The target was ketosteroid isomerase.

Target sequence: MTMPKIVASYFEADHRNDADALMDTFTTDAVVDDERSLHQGQEAIRTWWTAAKQASQFVLRPLDVKTDGNVSHVRASVSGAFAGSPITLTHTFTITDEKITKLEIN

Starting nanobody, numbered sequentially along its chain: QLQLVESGGGLVQAGGSMRLSCAASGTSDIKIMGWHRQAPGKQRELVARITGGSTYYDDSVKGRFTISRDNTKNTVYLQMNSLKVEDTAVYYCAAADSSRVTPIHVGLYYWGQGTQVTVSS

A model of the two together, with the target as the first chain:
């Protein structure tokens, strides 16, 4: 039930709407896989996150964490300006050298 | 506008099978179709998704549920086998066309009205 520090930093940056802090949690060549929409690299990930915030003003609330080696599965409540809100989405973080190398959201 | 109509829900005994259908009406190029469910006291959660022939299943349903799509009818199906009481939920069809596929991790989908699936022990 312990969230890795870098994952906590991701959720804290997201909560503050701090794009620079959010991007600092990712490696240079990280990938976000958002429901089969792939965003590779710092510029693409920043664009993805900023567009999603503008479109839905989503708020994330972590519900539980399951860590298996360098992979953390976080079920999070996602609420915002979208049909079907709130919805639970699993955020799967792959961590290398205390940075996120992959984030998969399902 | 894209409209989704679910059918096929109902009451079934544990261990049984059920097939859900969802027909999409509209002239949209539909990129993503899938099923979510909302169990009592829980939020809506992904069950299965089909995107351009690729499928994804939640771990709780792998090996038991199969998603398929009939592109000629813009219809998605969920075949549910070996049903468990824990599968009891309202099942919602979800779809996104090309106007909704840009960078949304929160699922800006069109939704159906939902169909109740009740699994009795």
């Amino acid at each position: 039930m312990t969230m890795p520090k870098i994952v906590a930093s991701y959720f804290e940056a997201d909560h503050r709407n701090d794009a620079d802090a959010l991007m600092d949690t990712f490696t240079t060549d990280a990938v976000v896989d958002d429901e089969r929409s792939l965003h590779q690299g710092q510029e693409a990930i920043r664009t993805w996150w900023t567009a999603a915030k503008q479109a839905s003003q989503f708020v994330l609330r972590p519900l539980d964490v399951k860590t298996d080696g360098n992979v953390s599965h976080v079920r999070a409540s996602v609420s915002g300006a979208f049909a079907g809100s709130p919805i639970t989405l699993t955020h799967t973080f792959t961590i290398t050298d205390e940075k996120i190398t992959k984030l998969e959201i399902n | 506008q894209l409209q989704l109509v679910e059918s096929g829900g109902g009451l079934v005994q544990a261990g049984g099978s059920m097939r859900l259908s969802c027909a999409a009406s509209g002239t949209s190029d539909i990129k993503i179709m899938g099923w979510h469910r909302q169990a009592p006291g829980k939020q809506r959660e992904l069950v299965a998704r089909i995107t351009g022939g690729s499928t994804y299943y939640d771990d709780s349903v792998k090996g038991r549920f199969t998603i398929s799509r009939d592109n000629t009818k813009n219809t998605v199906y969920l075949q549910m086998n070996s049903l468990k009481v824990e599968d009891t939920a309202v099942y919602y069809c979800a779809a996104a066309d090309s106007s909704r596929v840009t960078p949304i991790h929160v699922g800006l989908y069109y939704w159906g009205q939902g169909t109740q699936v009740t699994v009795s022990s």

All structures and binding effects here were predicted by a model, and experiments might show otherwise.

## Variant 1: positions 56 and 104

Pairing Y56→N in CDR2 with I104→K in CDR3 lowered predicted affinity relative to the starting design, which remained the incumbent. Y56 had rested against target N106, which the smaller asparagine only grazed. K104 gained a backbone hydrogen bond to target D34 and contact with E35. Either the lost aromatic packing or the added charge could have outweighed those gains.

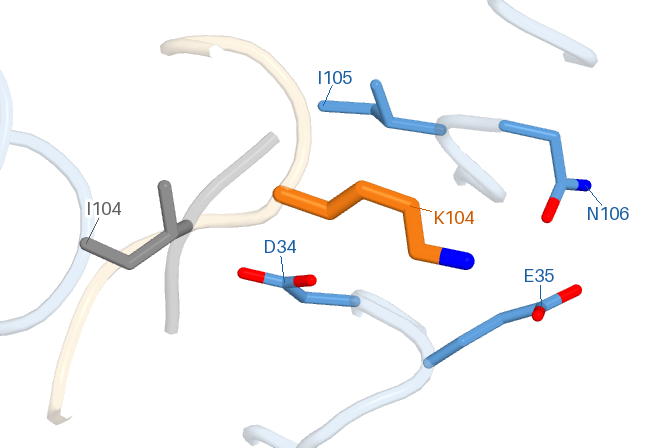
I104→K near target D34 and E35, with the old binder overlaid on the new pose (old side chain gray, new orange, target residues blue). The close-ups each come from a single predicted structure, whose polar contacts are dashed; a bond that most other predictions lack is treated as absent in the text.

## Variant 2: position 107

With G107→S in CDR3, predicted affinity increased, and this variant became the incumbent. Glycine had scarcely reached target F82, whereas serine packed against it, and binder P103 gained contact with target A52. A closer fit of the loop probably accounted for the improvement.

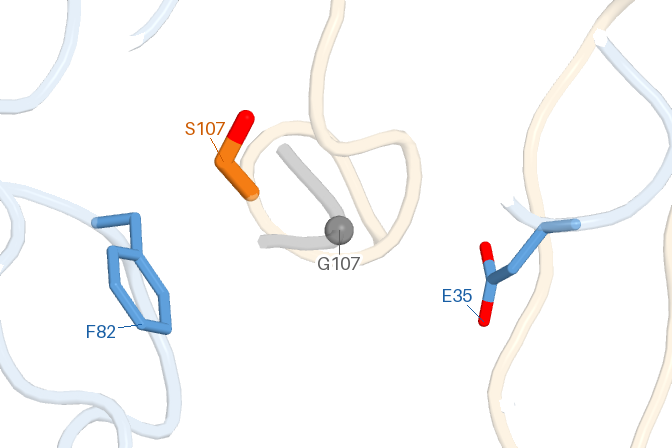
G107→S beside target E35 and F82.

## Variant 3: positions 49 and 109

R49→L in CDR2 and Y109→R in CDR3 together gave much lower predicted affinity. In the incumbent, R49 formed a salt bridge with target E35 and a hydrogen bond with target N106, while binder Y109 also hydrogen-bonded to E35. Leucine could supply neither of arginine's polar interactions, a plausible cause, but the variant could not be placed reliably on the target.

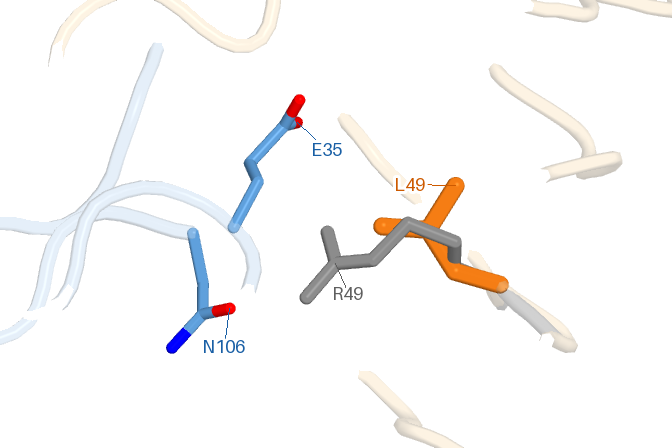
R49→L overlaid on the incumbent's pose, with target E35 and N106.

## Variant 4: position 106

The CDR3 change V106→I left predicted affinity about the same and was not kept. Both side chains lay against target I87, so the extra methylene apparently added little.

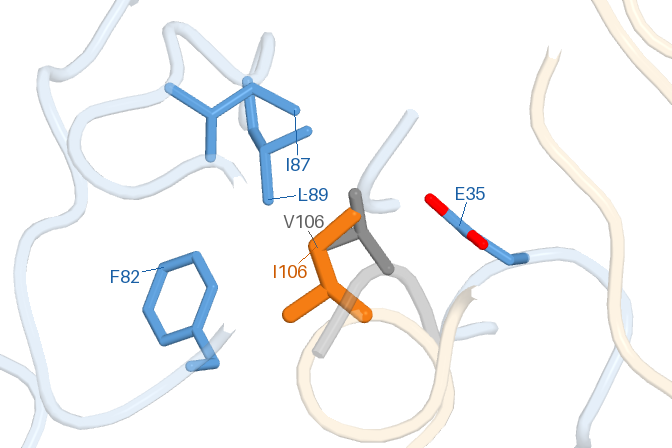
V106→I among target F82, I87 and L89.

## Variant 5: position 54

After S54→A in CDR2, predicted affinity was essentially unchanged, and the incumbent stayed. Serine had made no consistent contact and alanine merely brushed target R36, suggesting a peripheral position.

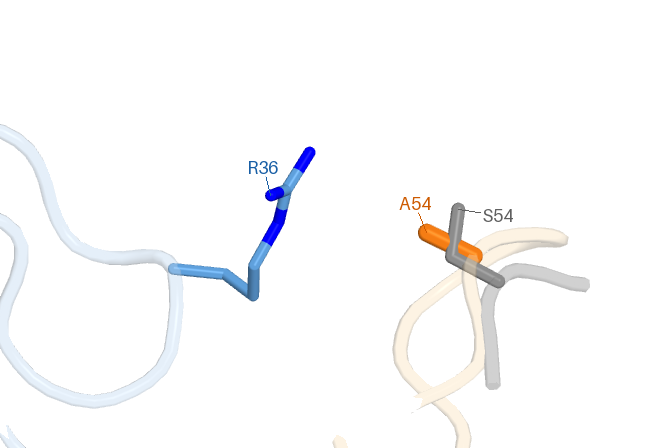
S54→A near target R36.

## Variant 6: position 106

When V106→P was introduced, predicted affinity decreased. Proline exchanged valine's contact with target I87 for one with F82, and neighbouring binder H105 left target E35 to pack and hydrogen-bond with D34. The rigid ring may have been a poor fit for the loop as it then stood.

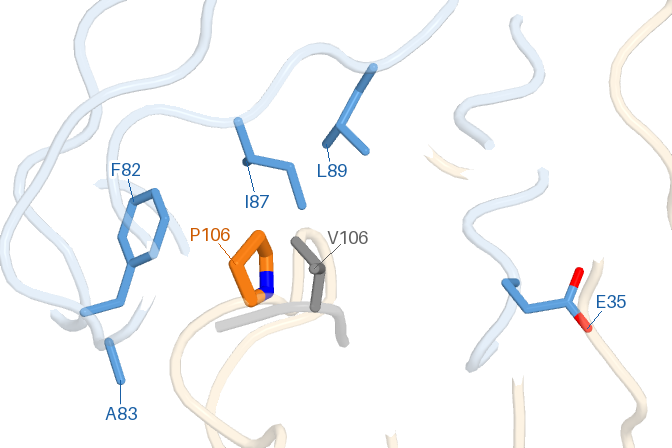
V106→P with target E35, F82, I87 and L89.

## Variant 7: positions 49 and 103

Combining R49→H with P103→M in CDR3 made predicted affinity lower than the incumbent's. The binder adopted a different pose, with H49 meeting target I87 and the P86 backbone instead of E35 and N106. P103 had sat against target helix residues W48, A51 and A52; methionine kept W48 but reached toward D34, F58, V78 and I105. These new contacts apparently did not compensate for those lost, though neither change was isolated.

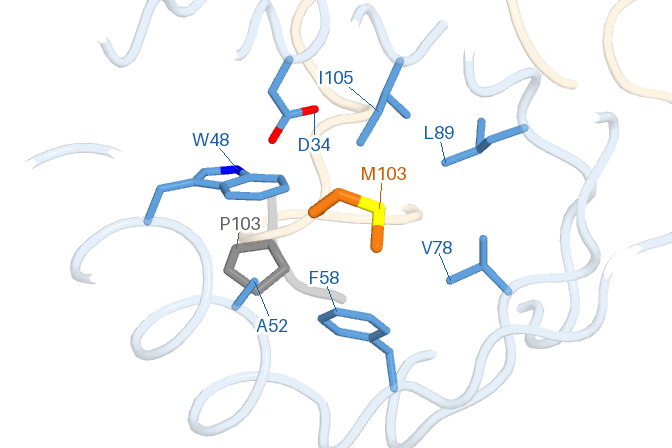
P103→M near target D34, W48, F58 and V78, with the old binder overlaid on the new pose.

## Variant 8: positions 49 and 54

With R49→L and S54→T, predicted affinity decreased sharply, and no dependable binding geometry emerged. Since S54 had lacked a stable partner, losing R49's bonds to target E35 and N106 was the likelier cause.

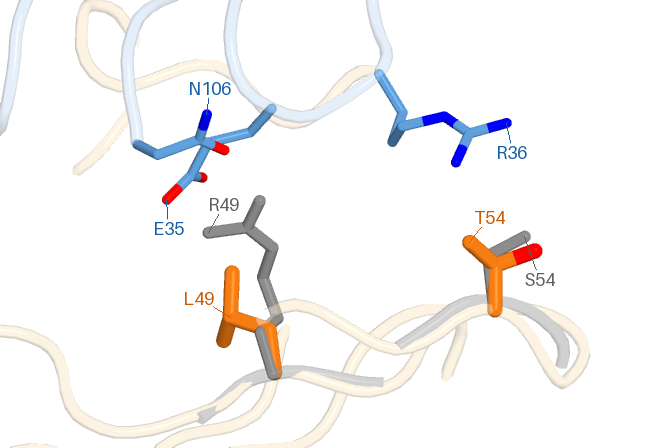
R49→L and S54→T superimposed on the incumbent's pose, near target E35, R36 and N106.

## Variant 9: positions 104 and 105

The adjacent CDR3 changes I104→F and H105→G produced about the same predicted affinity and were not adopted. Phenylalanine retained isoleucine's contacts with target A52 and F58 and added V78 and F82. Glycine gave up histidine's packing against target E35 and S37, and the backbone hydrogen bond to target D34 passed from position 104 to 105. Binder R49 also lost its salt bridge, so gains and losses may have cancelled.

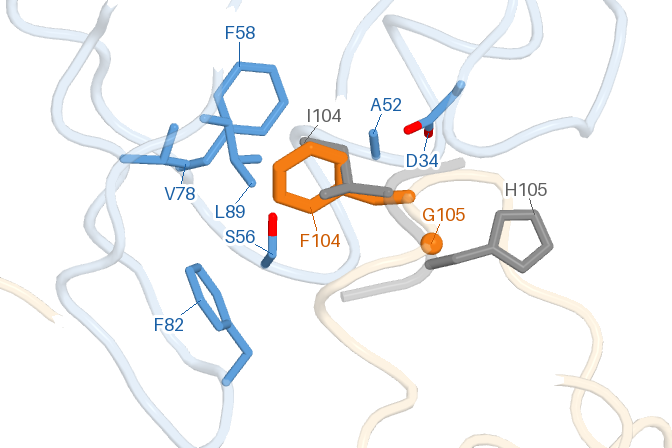
I104→F and H105→G with target D34, F58, V78 and F82.

## Variant 10: position 49

R49→N alone caused a large decrease in predicted affinity and left the binder's placement uncertain. This isolated the importance of position 49. Asparagine, although polar, was uncharged and probably too short to link target E35 and N106 as arginine had.

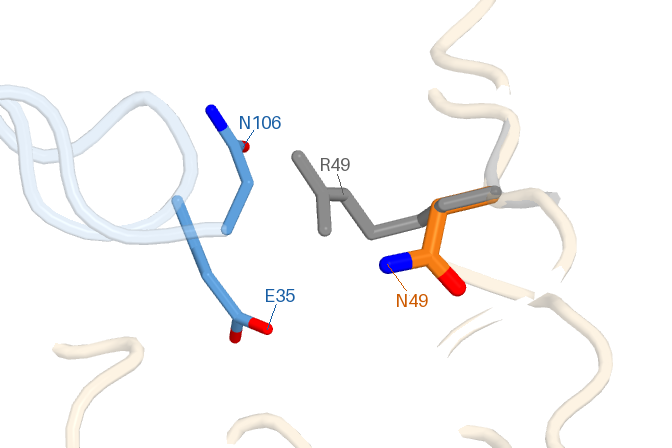
R49→N laid over the incumbent's pose, beside target E35 and N106.

## Variant 11: positions 105 and 106

For H105→D with V106→Y, predicted affinity was lower. Tyrosine extended valine's contact with target I87 to F82 and L89, but aspartate lost histidine's contacts with target E35 and S37 and only skimmed A55 and S56. Binder P103 also traded target A52 for D34. Repulsion between the new carboxylate and the target's acidic D34 and E35 may have contributed.

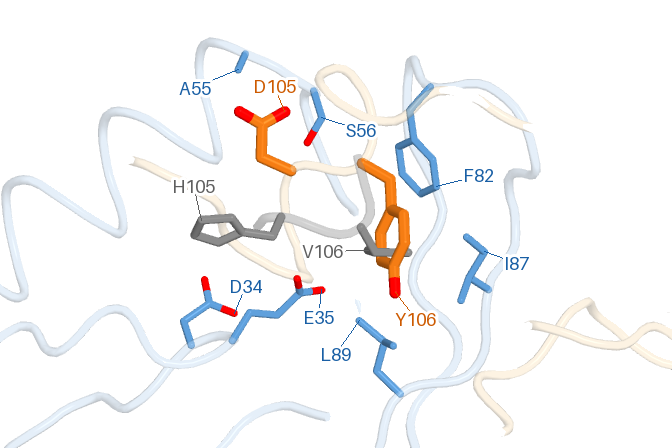
H105→D and V106→Y among target D34, E35, F82 and I87.

## Variant 12: positions 49 and 109

A variant carrying R49→N and Y109→H had far lower predicted affinity and no trustworthy modelled pose. Both original residues had bonded to target E35. Because R49→N had been so damaging alone, the effect of histidine at 109 could not be judged.

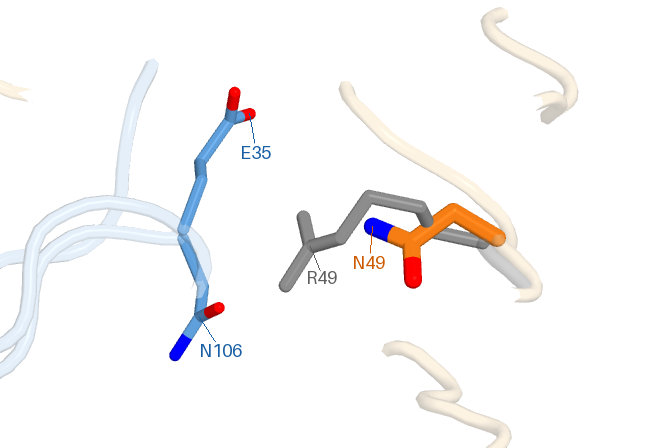
R49→N placed on the incumbent's pose, with target E35 and N106.

## Variant 13: positions 49 and 56

R49→K and Y56→A, both in CDR2, decreased predicted affinity. Lysine preserved the salt bridge to target E35 and the hydrogen bond to N106, whereas alanine lost tyrosine's contact with N106. The missing ring was a plausible cause, consistent with variant 1, although lysine may also have been an imperfect substitute.

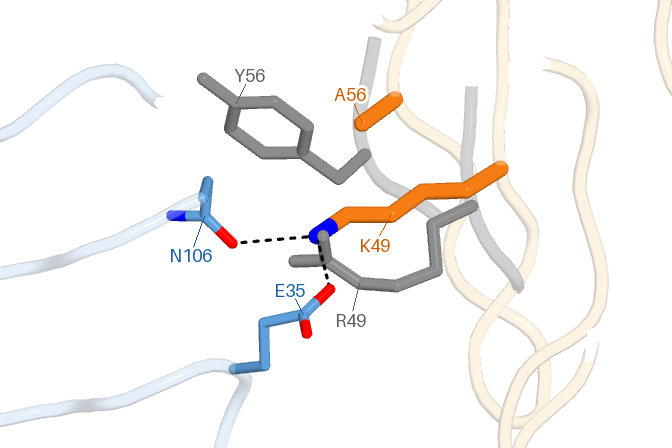
R49→K and Y56→A next to target E35 and N106.

## Variant 14: positions 104 and 108

With I104→F and L108→N in CDR3, predicted affinity was higher, and both changes were carried forward. F104 kept the backbone hydrogen bond to target D34 and the contact with F58, and met V78 and L89 in place of A52. Binder framework residues Q43 and R44 gained contact with target I87. Neither residue at 108 engaged the target steadily, so fuller hydrophobic packing by F104 was the simplest explanation, though N108 could have helped indirectly.

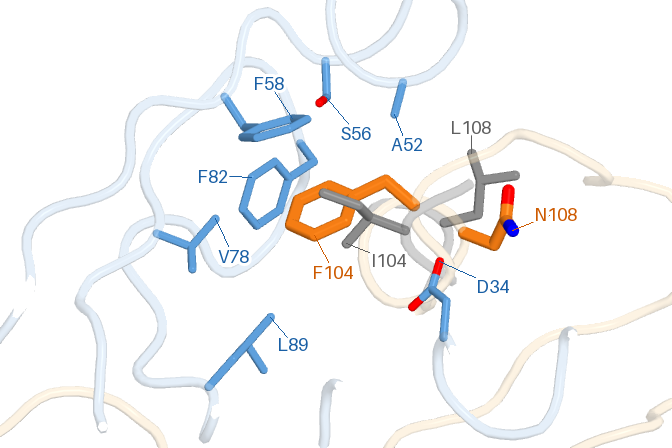
I104→F and L108→N with target D34, F58, V78 and L89.

## Variant 15: positions 106 and 107

V106→P together with the reversion S107→G increased predicted affinity, giving a new incumbent. Valine had by now made only glancing contacts; proline settled against target F82 and L89, while glycine largely released F82. Binder P103 gained a backbone hydrogen bond to target W48 and contact with A55, and binder H105 reached target L89. Binder F104 lost its hydrogen bond to target D34, and binder R44 its contact with target I87.

Proline had been unfavourable in variant 6. A flexible glycine next door may have accommodated it here, but positions 104 and 108 also differed.

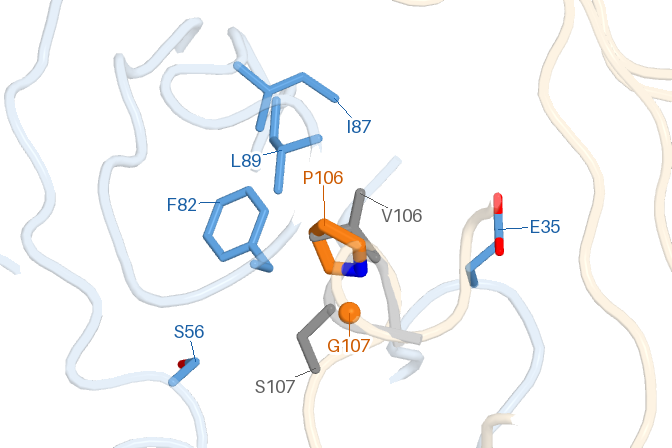
V106→P and S107→G near target F82, I87 and L89.

## Variant 16: position 49

Following R49→Y, predicted affinity was much lower, and the complex could not be modelled with confidence. Tyrosine offered bulk and a hydroxyl group but no positive charge, again pointing to the salt bridge with target E35.

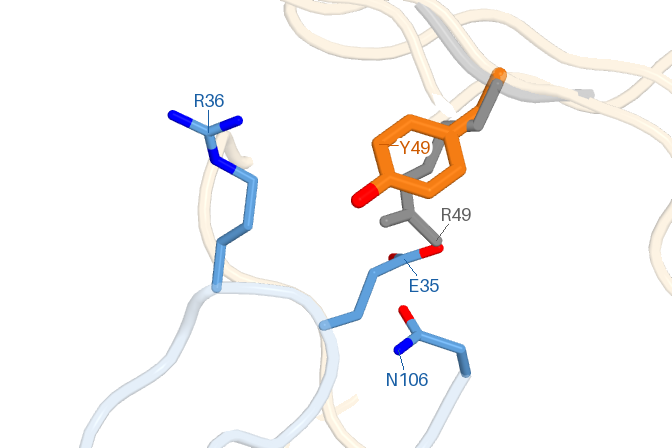
R49→Y overlaid on the incumbent's pose, with target E35, R36 and N106.

## The best design and what the target favored

Variant 15 ranked highest, with far higher predicted affinity than the start and a confidently modelled interface. Its net changes were I104→F, V106→P and L108→N.

Final sequence: QLQLVESGGGLVQAGGSMRLSCAASGTSDIKIMGWHRQAPGKQRELVARITGGSTYYDDSVKGRFTISRDNTKNTVYLQMNSLKVEDTAVYYCAAADSSRVTPFHPGNYYWGQGTQVTVSS

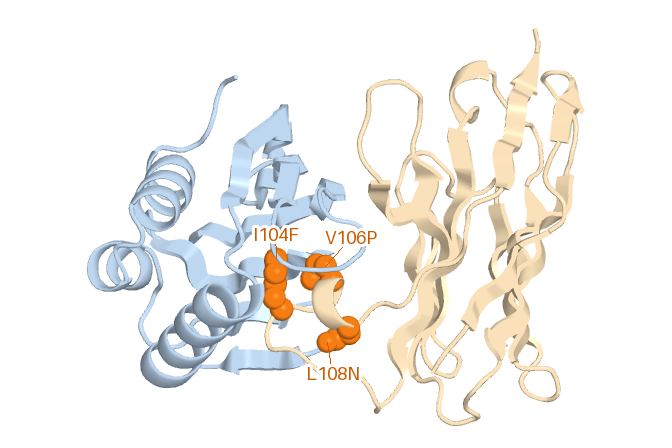
The final complex, with the target pale blue, the binder pale orange and side chains differing from the start as orange spheres.

The predictions favored a long, positively charged side chain at binder position 49, linking target E35 and N106. Arginine served throughout, and lysine kept the same bonds. Around this polar site, binder Y109 hydrogen-bonded to target E35, binder H105 to target D34, and binder Y56 leaned on target N106, although none of these three was changed alone.

In CDR3, they favored hydrophobic packing: P103 against the target helix, an aromatic ring at 104 among target F58, V78 and L89, and contact with target F82 from either S107 or P106 followed by glycine. The unvaried framework carried the rest, with Q43 and the R44 backbone hydrogen-bonding to target T88, E45 pairing with target R75, and W111 covering target A83 and I87.

The predictions argued most clearly against an uncharged residue at 49, since every such variant lost or altered the pose. Proline at 106 was disfavored in the loop carrying I104, S107 and L108. Small residues at 56, lysine at 104 and aspartate at 105 also looked worth avoiding, on the weaker evidence of paired changes.